Redesigning a nanobody against a DUF1579 domain-containing protein

The target, a DUF1579 domain-containing protein from Bacillota: MNEKALTAWLGQWEIERKDSNGKIIEVARLRPNHITDVGLNMFRDFLLGNISDGEIKYVVLGNSATVPADSDALLGAEQFRKQVTFQAADQATTGKLYTELYIADTEANGFKTEEIGWFAGASATGTANSGIMIARVLYSRQKTNLESWTIRRTDTIARG

The starting binder, a nanobody (VHH) of 119 residues: QVQLVESGGGLVQPGGSLRLSCAASGSISSMFLIGWYRQAPGEQRESVASMYSWGFKLYADSVKGRFTISRDNAKNTVALQMNSLKPEDTAVYYCHAISREDKKGTQYWGQGTQVTVSS

In silico complex, binder last:
Amino acid sequence: MNEKALTAWLGQWEIERKDSNGKIIEVARLRPNHITDVGLNMFRDFLLGNISDGEIKYVVLGNSATVPADSDALLGAEQFRKQVTFQAADQATTGKLYTELYIADTEANGFKTEEIGWFAGASATGTANSGIMIARVLYSRQKTNLESWTIRRTDTIARG
Amino acid sequence: QVQLVESGGGLVQPGGSLRLSCAASGSISSMFLIGWYRQAPGEQRESVASMYSWGFKLYADSVKGRFTISRDNAKNTVALQMNSLKPEDTAVYYCHAISREDKKGTQYWGQGTQVTVSS
């Protein structure tokens, strides 16, 4: 009899906003979000050996407030993307990793953020809408050049 | 490159306390993570306590409520206050850091300091 482990790919994310002096304006912790259908299929295809690159490479901001669906493959209205600035395995928790993006005060201004997406895989480049969007969440905030943002994502591959 | 040097280990009776200190040659405020691992004879090295750059602290279940990690940016040190020590806490304790100097994070380890808890 074969026992199959239940695997849950769980995402959590937070944002830290700082003013020009480095003072924390806000730290917002948001609840877990679902991984998209295309994100789950990317992981499946990695395990099958059909792809070899599942790296989370870009954090992407857009201005669509459309409610997230598991079938989403793109942001509703991409406005800005940047390559993740740091990533690491958690040194204590099996299956847990961190992905971080720093957005400088001079970046990502001139539009209202309504959504955040994480894009992965070999097709994820600096080109708008490129890559496999593994997650999409809503976050409504007008960024200005008076603040910087740090967006952190925690992904956990847990036993069932 | 960063060097980490531990101090404060020693012999202590069960129920006692020790304070470990880790001095770093680079700024600890710029590390992604800095913390403590321990290794008992014949065991795998395990995480004990970690402090992330945004202030989050993570403790192993076996030490929660007994151990406290803290940092002193002026002295460029990280400390582990170990209270209510038990014989199972006996191990070599290593300071560990993950640097932000590259995207994937370079890891640094200290040489270790022995902690022995026995009556």

Numbering runs sequentially along each chain, with no antibody scheme. The starting binder covers the target's Phe86, Ala88 and Tyr98, all on strands, and the loop holding Asp90, Gln91 and Ala92. All structures and changes in binding here are predictions, not measurements. Each step alters the binder and is compared with the best design so far.

1. Trp54 in CDR2 packs against the target's Tyr98 and Arg152. How does W54Y affect predicted binding? It impairs it, and the binder has no reliable placement. The smaller ring may cover these side chains less well.

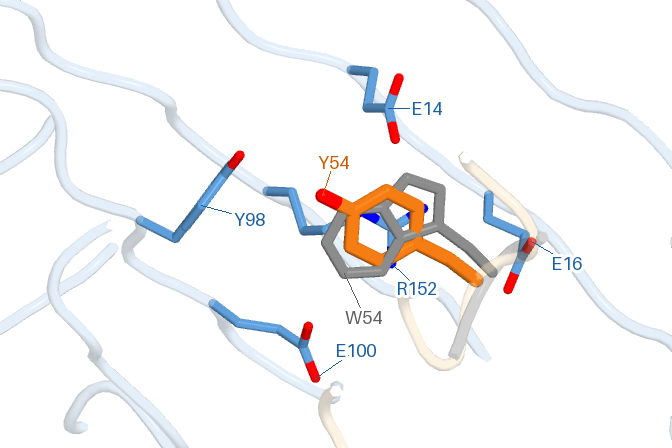
W54Y, overlaid on the earlier pose, near the target's Tyr98 and Arg152, with the old side chain gray, the new one orange and target residues blue. The close-ups each come from a single predicted structure, whose polar contacts are dashed; some don't hold up in repeat predictions, and the text doesn't count them.

2. Leu58 in CDR2 only grazes the target's Asp90, Ala92 and Thr93. Does L58I leave predicted binding intact? No, it impairs it, and the pose becomes uncertain. Such slight contacts do not explain the loss.

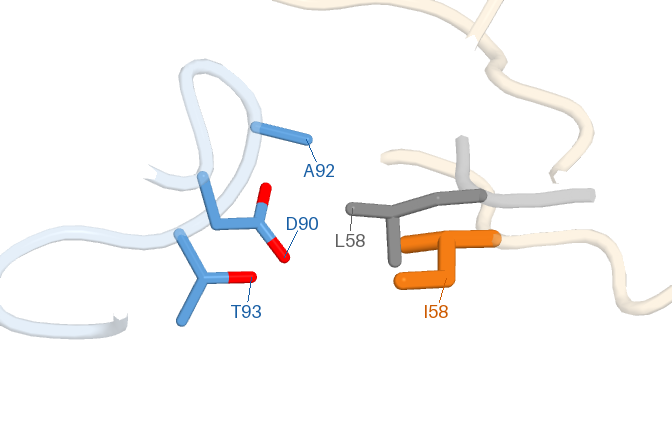
L58I beside the target's Asp90, Ala92 and Thr93.

3. Tyr52 in CDR2 hydrogen-bonds to the target's Asp90 and Tyr98 and packs on the latter, while Leu58 brushes the nearby loop. Is Y52I with L58F an upgrade? No, a predicted downgrade, with no dependable pose. Losing the ring at 52 may matter, but the two effects cannot be separated.

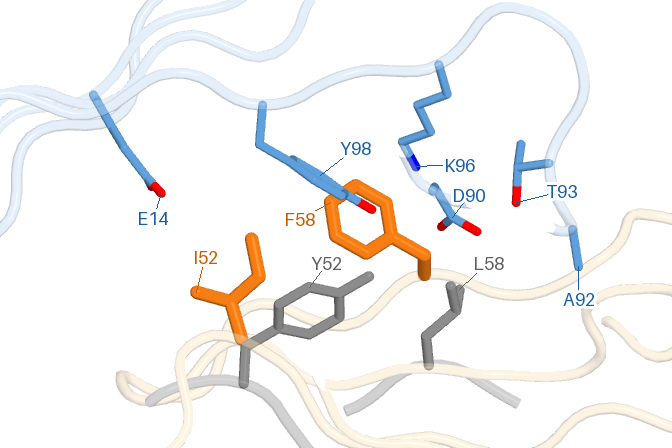
Y52I and L58F near the target's Asp90, Ala92 and Tyr98.

4. Lys103 in CDR3 forms a salt bridge with the target's Glu55, packs on Val84 and pairs backbones with Gln87. With K103R, does predicted binding go down? No, it holds about steady, though the pose is uncertain. Keeping the positive charge may suffice. Lysine stays.

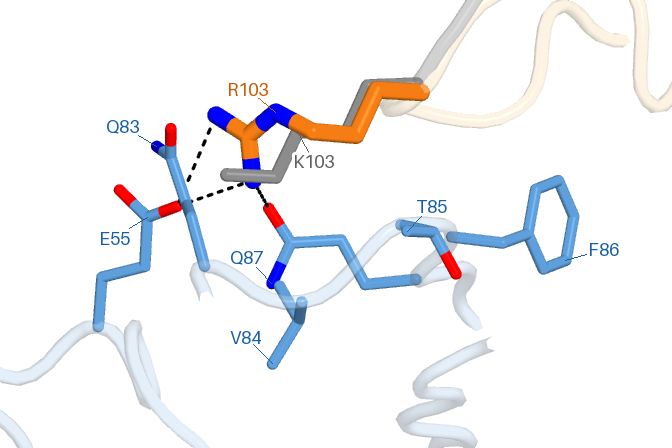
K103R near the target's Glu55, Val84 and Gln87.

5. Tyr52 reaches both Asp90 and Tyr98 on the target. Does Y52H, tried alone, gain affinity? No, predicted affinity falls, and no clear pose emerges. Histidine's smaller, more polar ring may be a poorer partner for that tyrosine.

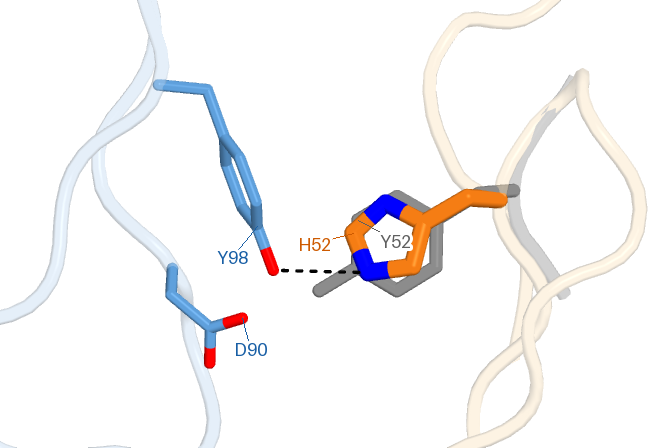
Y52H beside the target's Asp90 and Tyr98.

6. Trp54 still lies against the target's Tyr98 and Arg152. What does W54K do to predicted binding? It weakens it, leaving the placement unresolved. As with tyrosine, the broad indole surface is probably missed, and lysine also brings a positive charge near that arginine.

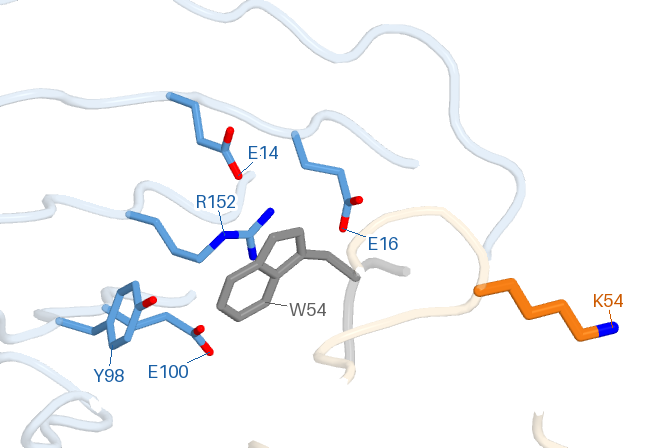
W54K, overlaid on the earlier pose, near the target's Tyr98 and Arg152.

7. Phe32 in CDR1 packs on the target's Phe86, Ala88 and Tyr98. Does predicted binding survive F32N intact? No, it suffers, and the pose is unreliable. A small polar amide probably cannot cover this largely hydrophobic patch.

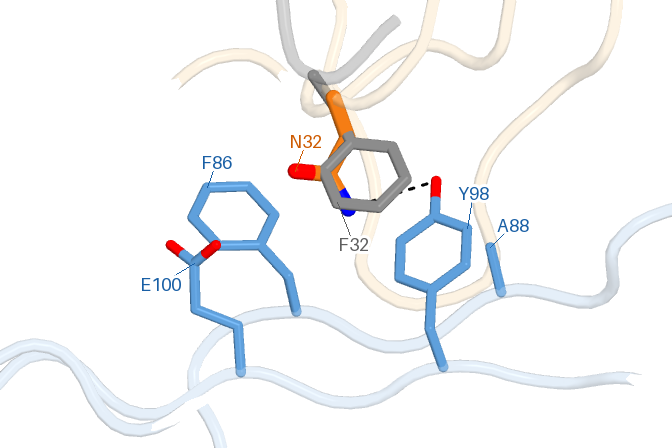
F32N near the target's Phe86, Ala88 and Tyr98.

8. Phe32 covers that patch, Ile98 in CDR3 rests on the target's Gln91, and Lys103 pairs with the target's Glu55. Are F32Y, I98L and K103S together an upgrade? No, a predicted downgrade, without a trustworthy pose. Serine cannot form the salt bridge, but any of the three could be responsible.

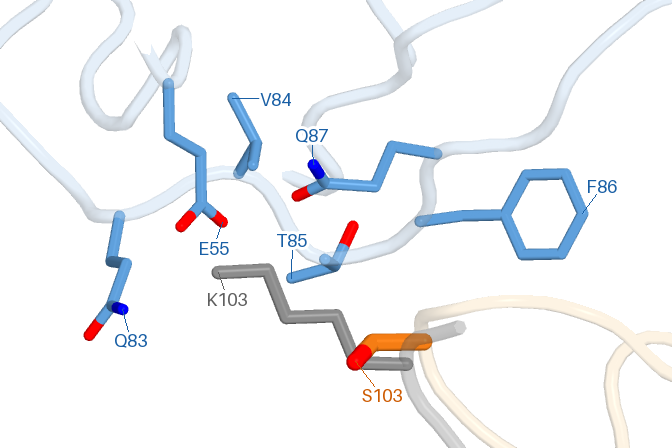
K103S near the target's Glu55, Val84 and Gln87.

9. Leu58 makes only glancing contact with the target's Asp90, Ala92 and Thr93. With L58Y, does predicted binding drop? No, it rises greatly, and Tyr58 is carried forward. Its ring packs on the target's Ala92, which the binder's Ser47 leaves. Binder Phe32 gains contact with target Glu100, and binder Ile98 and Arg100 with target Phe86. The hydrogen bond from Tyr52 to target Tyr98 goes, as does the salt bridge from Lys104 to target Glu55. The larger ring may help seat the whole binder better.

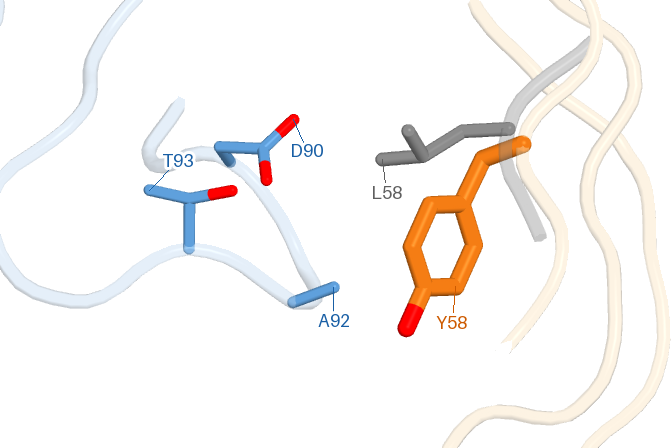
L58Y beside the target's Asp90, Ala92 and Thr93.

10. Tyr58 now rests on the target's Ala92, and Ile98 on its Phe86 and Gln91. Does Y58D with I98T gain affinity? No, predicted affinity falls. Asp58 only brushes the target's Ala92, and Thr98 its Ala88 and Ala89, while binder Tyr52 shifts its packing from target Tyr98 to Asp90. Reduced packing at either replaced position could explain the result.

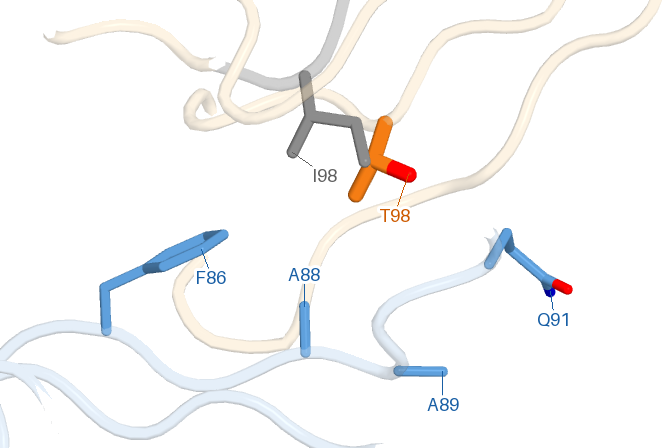
I98T near the target's Phe86, Ala88, Ala89 and Gln91.

11. Phe32 touches the target's Phe86, Ala88, Tyr98 and Glu100. How does F32I fare in predicted binding? Far worse, with no settled pose. Since isoleucine is also nonpolar, the patch seems to need the size and flat shape of a ring.

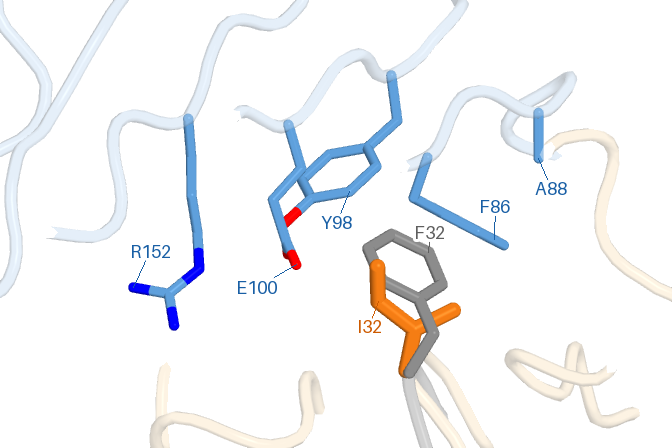
F32I near the target's Phe86, Ala88, Tyr98 and Glu100.

12. Phe32 holds the same contacts, while Tyr52 hydrogen-bonds to the target's Asp90 and packs on its Tyr98. Does F32Y with Y52F leave predicted binding intact? No, it impairs it severely, and the placement is in doubt. One ring gains a hydroxyl and the other loses one, and this step cannot tell which matters.

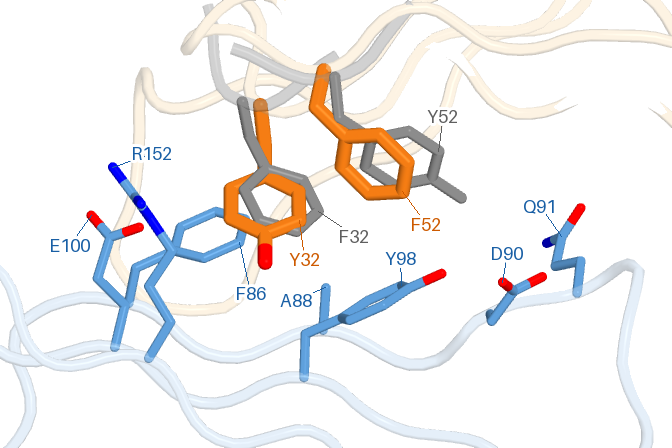
F32Y and Y52F near the target's Phe86, Asp90 and Tyr98.

13. Ser53 in CDR2 grazes the target's Arg152. Arg100 in CDR3 packs on the target's Phe86 and forms a salt bridge with its Glu100, though near the like-charged Arg152. Is S53G with R100L an upgrade? No, a large predicted downgrade, with no reliable pose. Leucine cannot pair with glutamate, and glycine may loosen CDR2, so either could contribute.

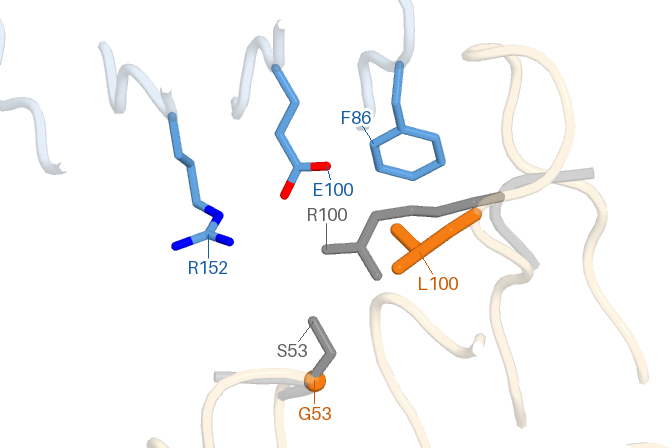
R100L and S53G, overlaid on the earlier pose, near the target's Phe86, Glu100 and Arg152.

14. Phe56 in CDR2 has no lasting target contact, and Gln107 in CDR3 just reaches the target's Gln91. With F56R and Q107N, does predicted binding go down? No, it goes up, and both are kept. Arg56 forms a salt bridge with the target's Glu14 and packs on its Arg29 despite the like charge. Asn107 hydrogen-bonds to the target backbone at Ala89 and Gln91 and packs on Gln91. The pose shifts, and binder Tyr52 moves its hydrogen bond from target Asp90 to Tyr98. Either new anchor, or both, may account for the gain.

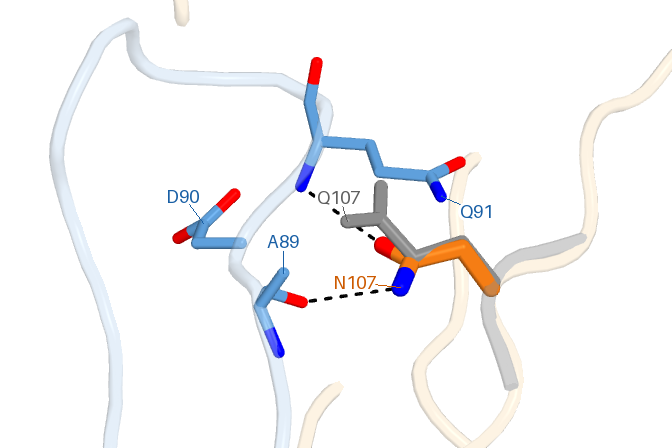
Q107N near the target's Ala89, Asp90 and Gln91, with the earlier binder overlaid on the variant's pose.

15. Lys104 in CDR3 packs on the target's Gln87. Does K104L gain affinity? No, predicted affinity is about unchanged. Leucine packs on the same residue, suggesting that the charge matters little in this pose. Lysine stays.

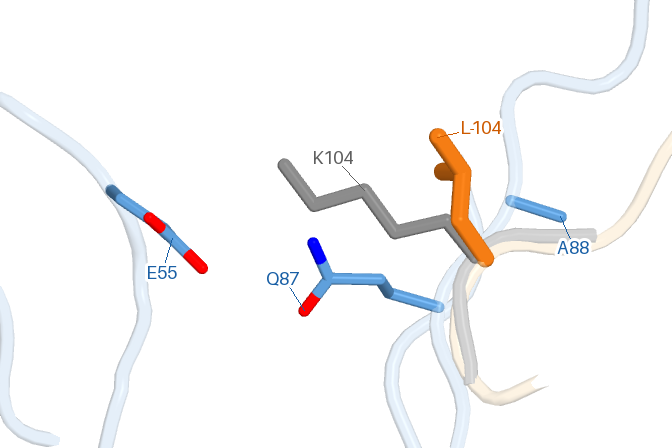
K104L near the target's Glu55, Gln87 and Ala88.

16. Phe32 packs on the target's Phe86 and Tyr98, Arg56 pairs with its Glu14, and Asn107 holds its loop backbone. What do F32W, R56A and N107D do to predicted binding? They impair it, and the pose shifts. Trp32 keeps that packing, adds the target's Ala88 and hydrogen-bonds to its Glu100, but Ala56 and Asp107 make no steady contact. Losing both anchors is a plausible cause, though tryptophan's own effect is unknown.

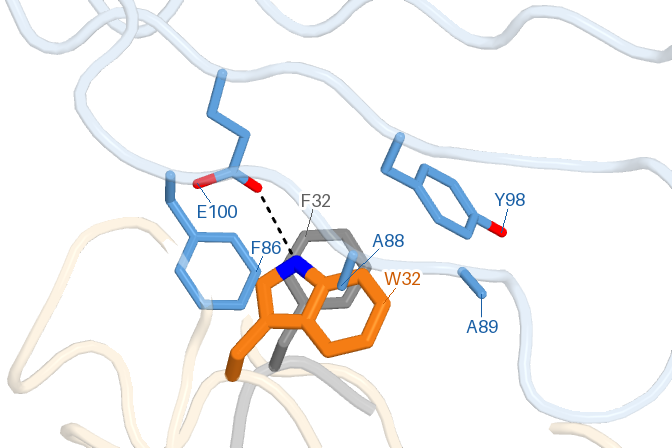
F32W near the target's Phe86, Ala88, Tyr98 and Glu100.

17. Phe32 lies on the target's Phe86 and Tyr98, and Ser99 in CDR3 skims that Phe86. Does F32L with S99L leave predicted binding intact? No, it falls sharply, and the pose is unresolved. This fits a need for a ring at 32, although Leu99 may share the blame.

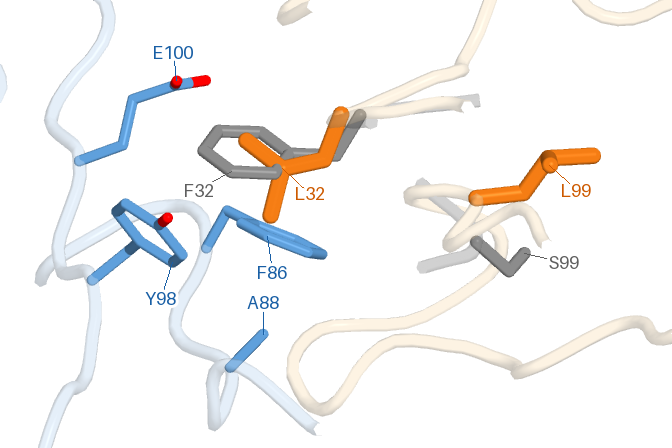
F32L and S99L near the target's Phe86, Ala88 and Tyr98.

18. Tyr52 packs on and hydrogen-bonds to the target's Tyr98, Tyr58 no longer has a steady contact, and Ser99 skims the target's Phe86. Are Y52F, Y58D and S99R together an upgrade? Yes, a predicted upgrade, and all are kept. Phe52 retains the packing without the hydrogen bond, while Asp58 and Arg99 have no lasting target contact. Binder Arg45 gains packing on target Ala92, and Lys104 a hydrogen bond to target Gln87, while Trp109 loses one to target Gln91. These contacts do not clearly explain the gain.

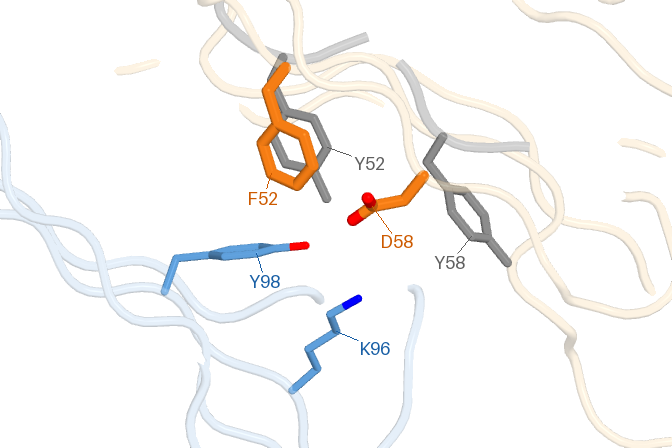
Y52F and Y58D near the target's Lys96 and Tyr98.

The design from step 18 is the best overall. It carries Y52F, F56R, L58D, S99R and Q107N relative to the start, and is predicted to bind far better, with a confidently modelled interface.

Its sequence: QVQLVESGGGLVQPGGSLRLSCAASGSISSMFLIGWYRQAPGEQRESVASMFSWGRKDYADSVKGRFTISRDNAKNTVALQMNSLKPEDTAVYYCHAIRREDKKGTNYWGQGTQVTVSS

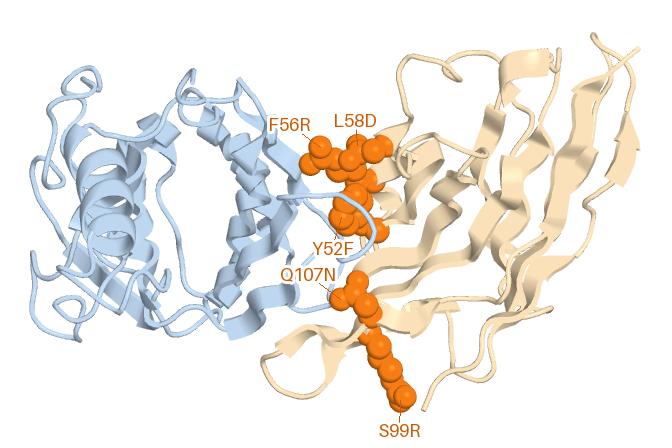
The final complex, with the target pale blue, the binder pale orange and side chains that differ from the start as orange spheres.

The predictions favor aromatic cover for the target's strands: phenylalanine at binder position 32 against Phe86 and Tyr98, a six-membered ring at 52 against Tyr98, and tryptophan at 54 against Glu14 and Arg152. The favored design flanks these with arginines at 56 and 100, which pair with the target's Glu14 and Glu100. Its Ile98 packs on the target's Asp90 and Tyr98, its Lys103 and Gly105 pair backbones with the target's Gln87, and its Asn107 holds the target backbone at Ala89 and Gln91. The support for positions 56, 98, 100 and 107 comes only from combined replacements.

The predictions disfavor small polar or aliphatic side chains at 32, histidine at 52, and tyrosine or lysine at 54. Position 104 tolerates leucine. Position 58 seems to depend on the pose: tyrosine helps greatly while it reaches the target's Ala92, but appears dispensable once that contact is gone.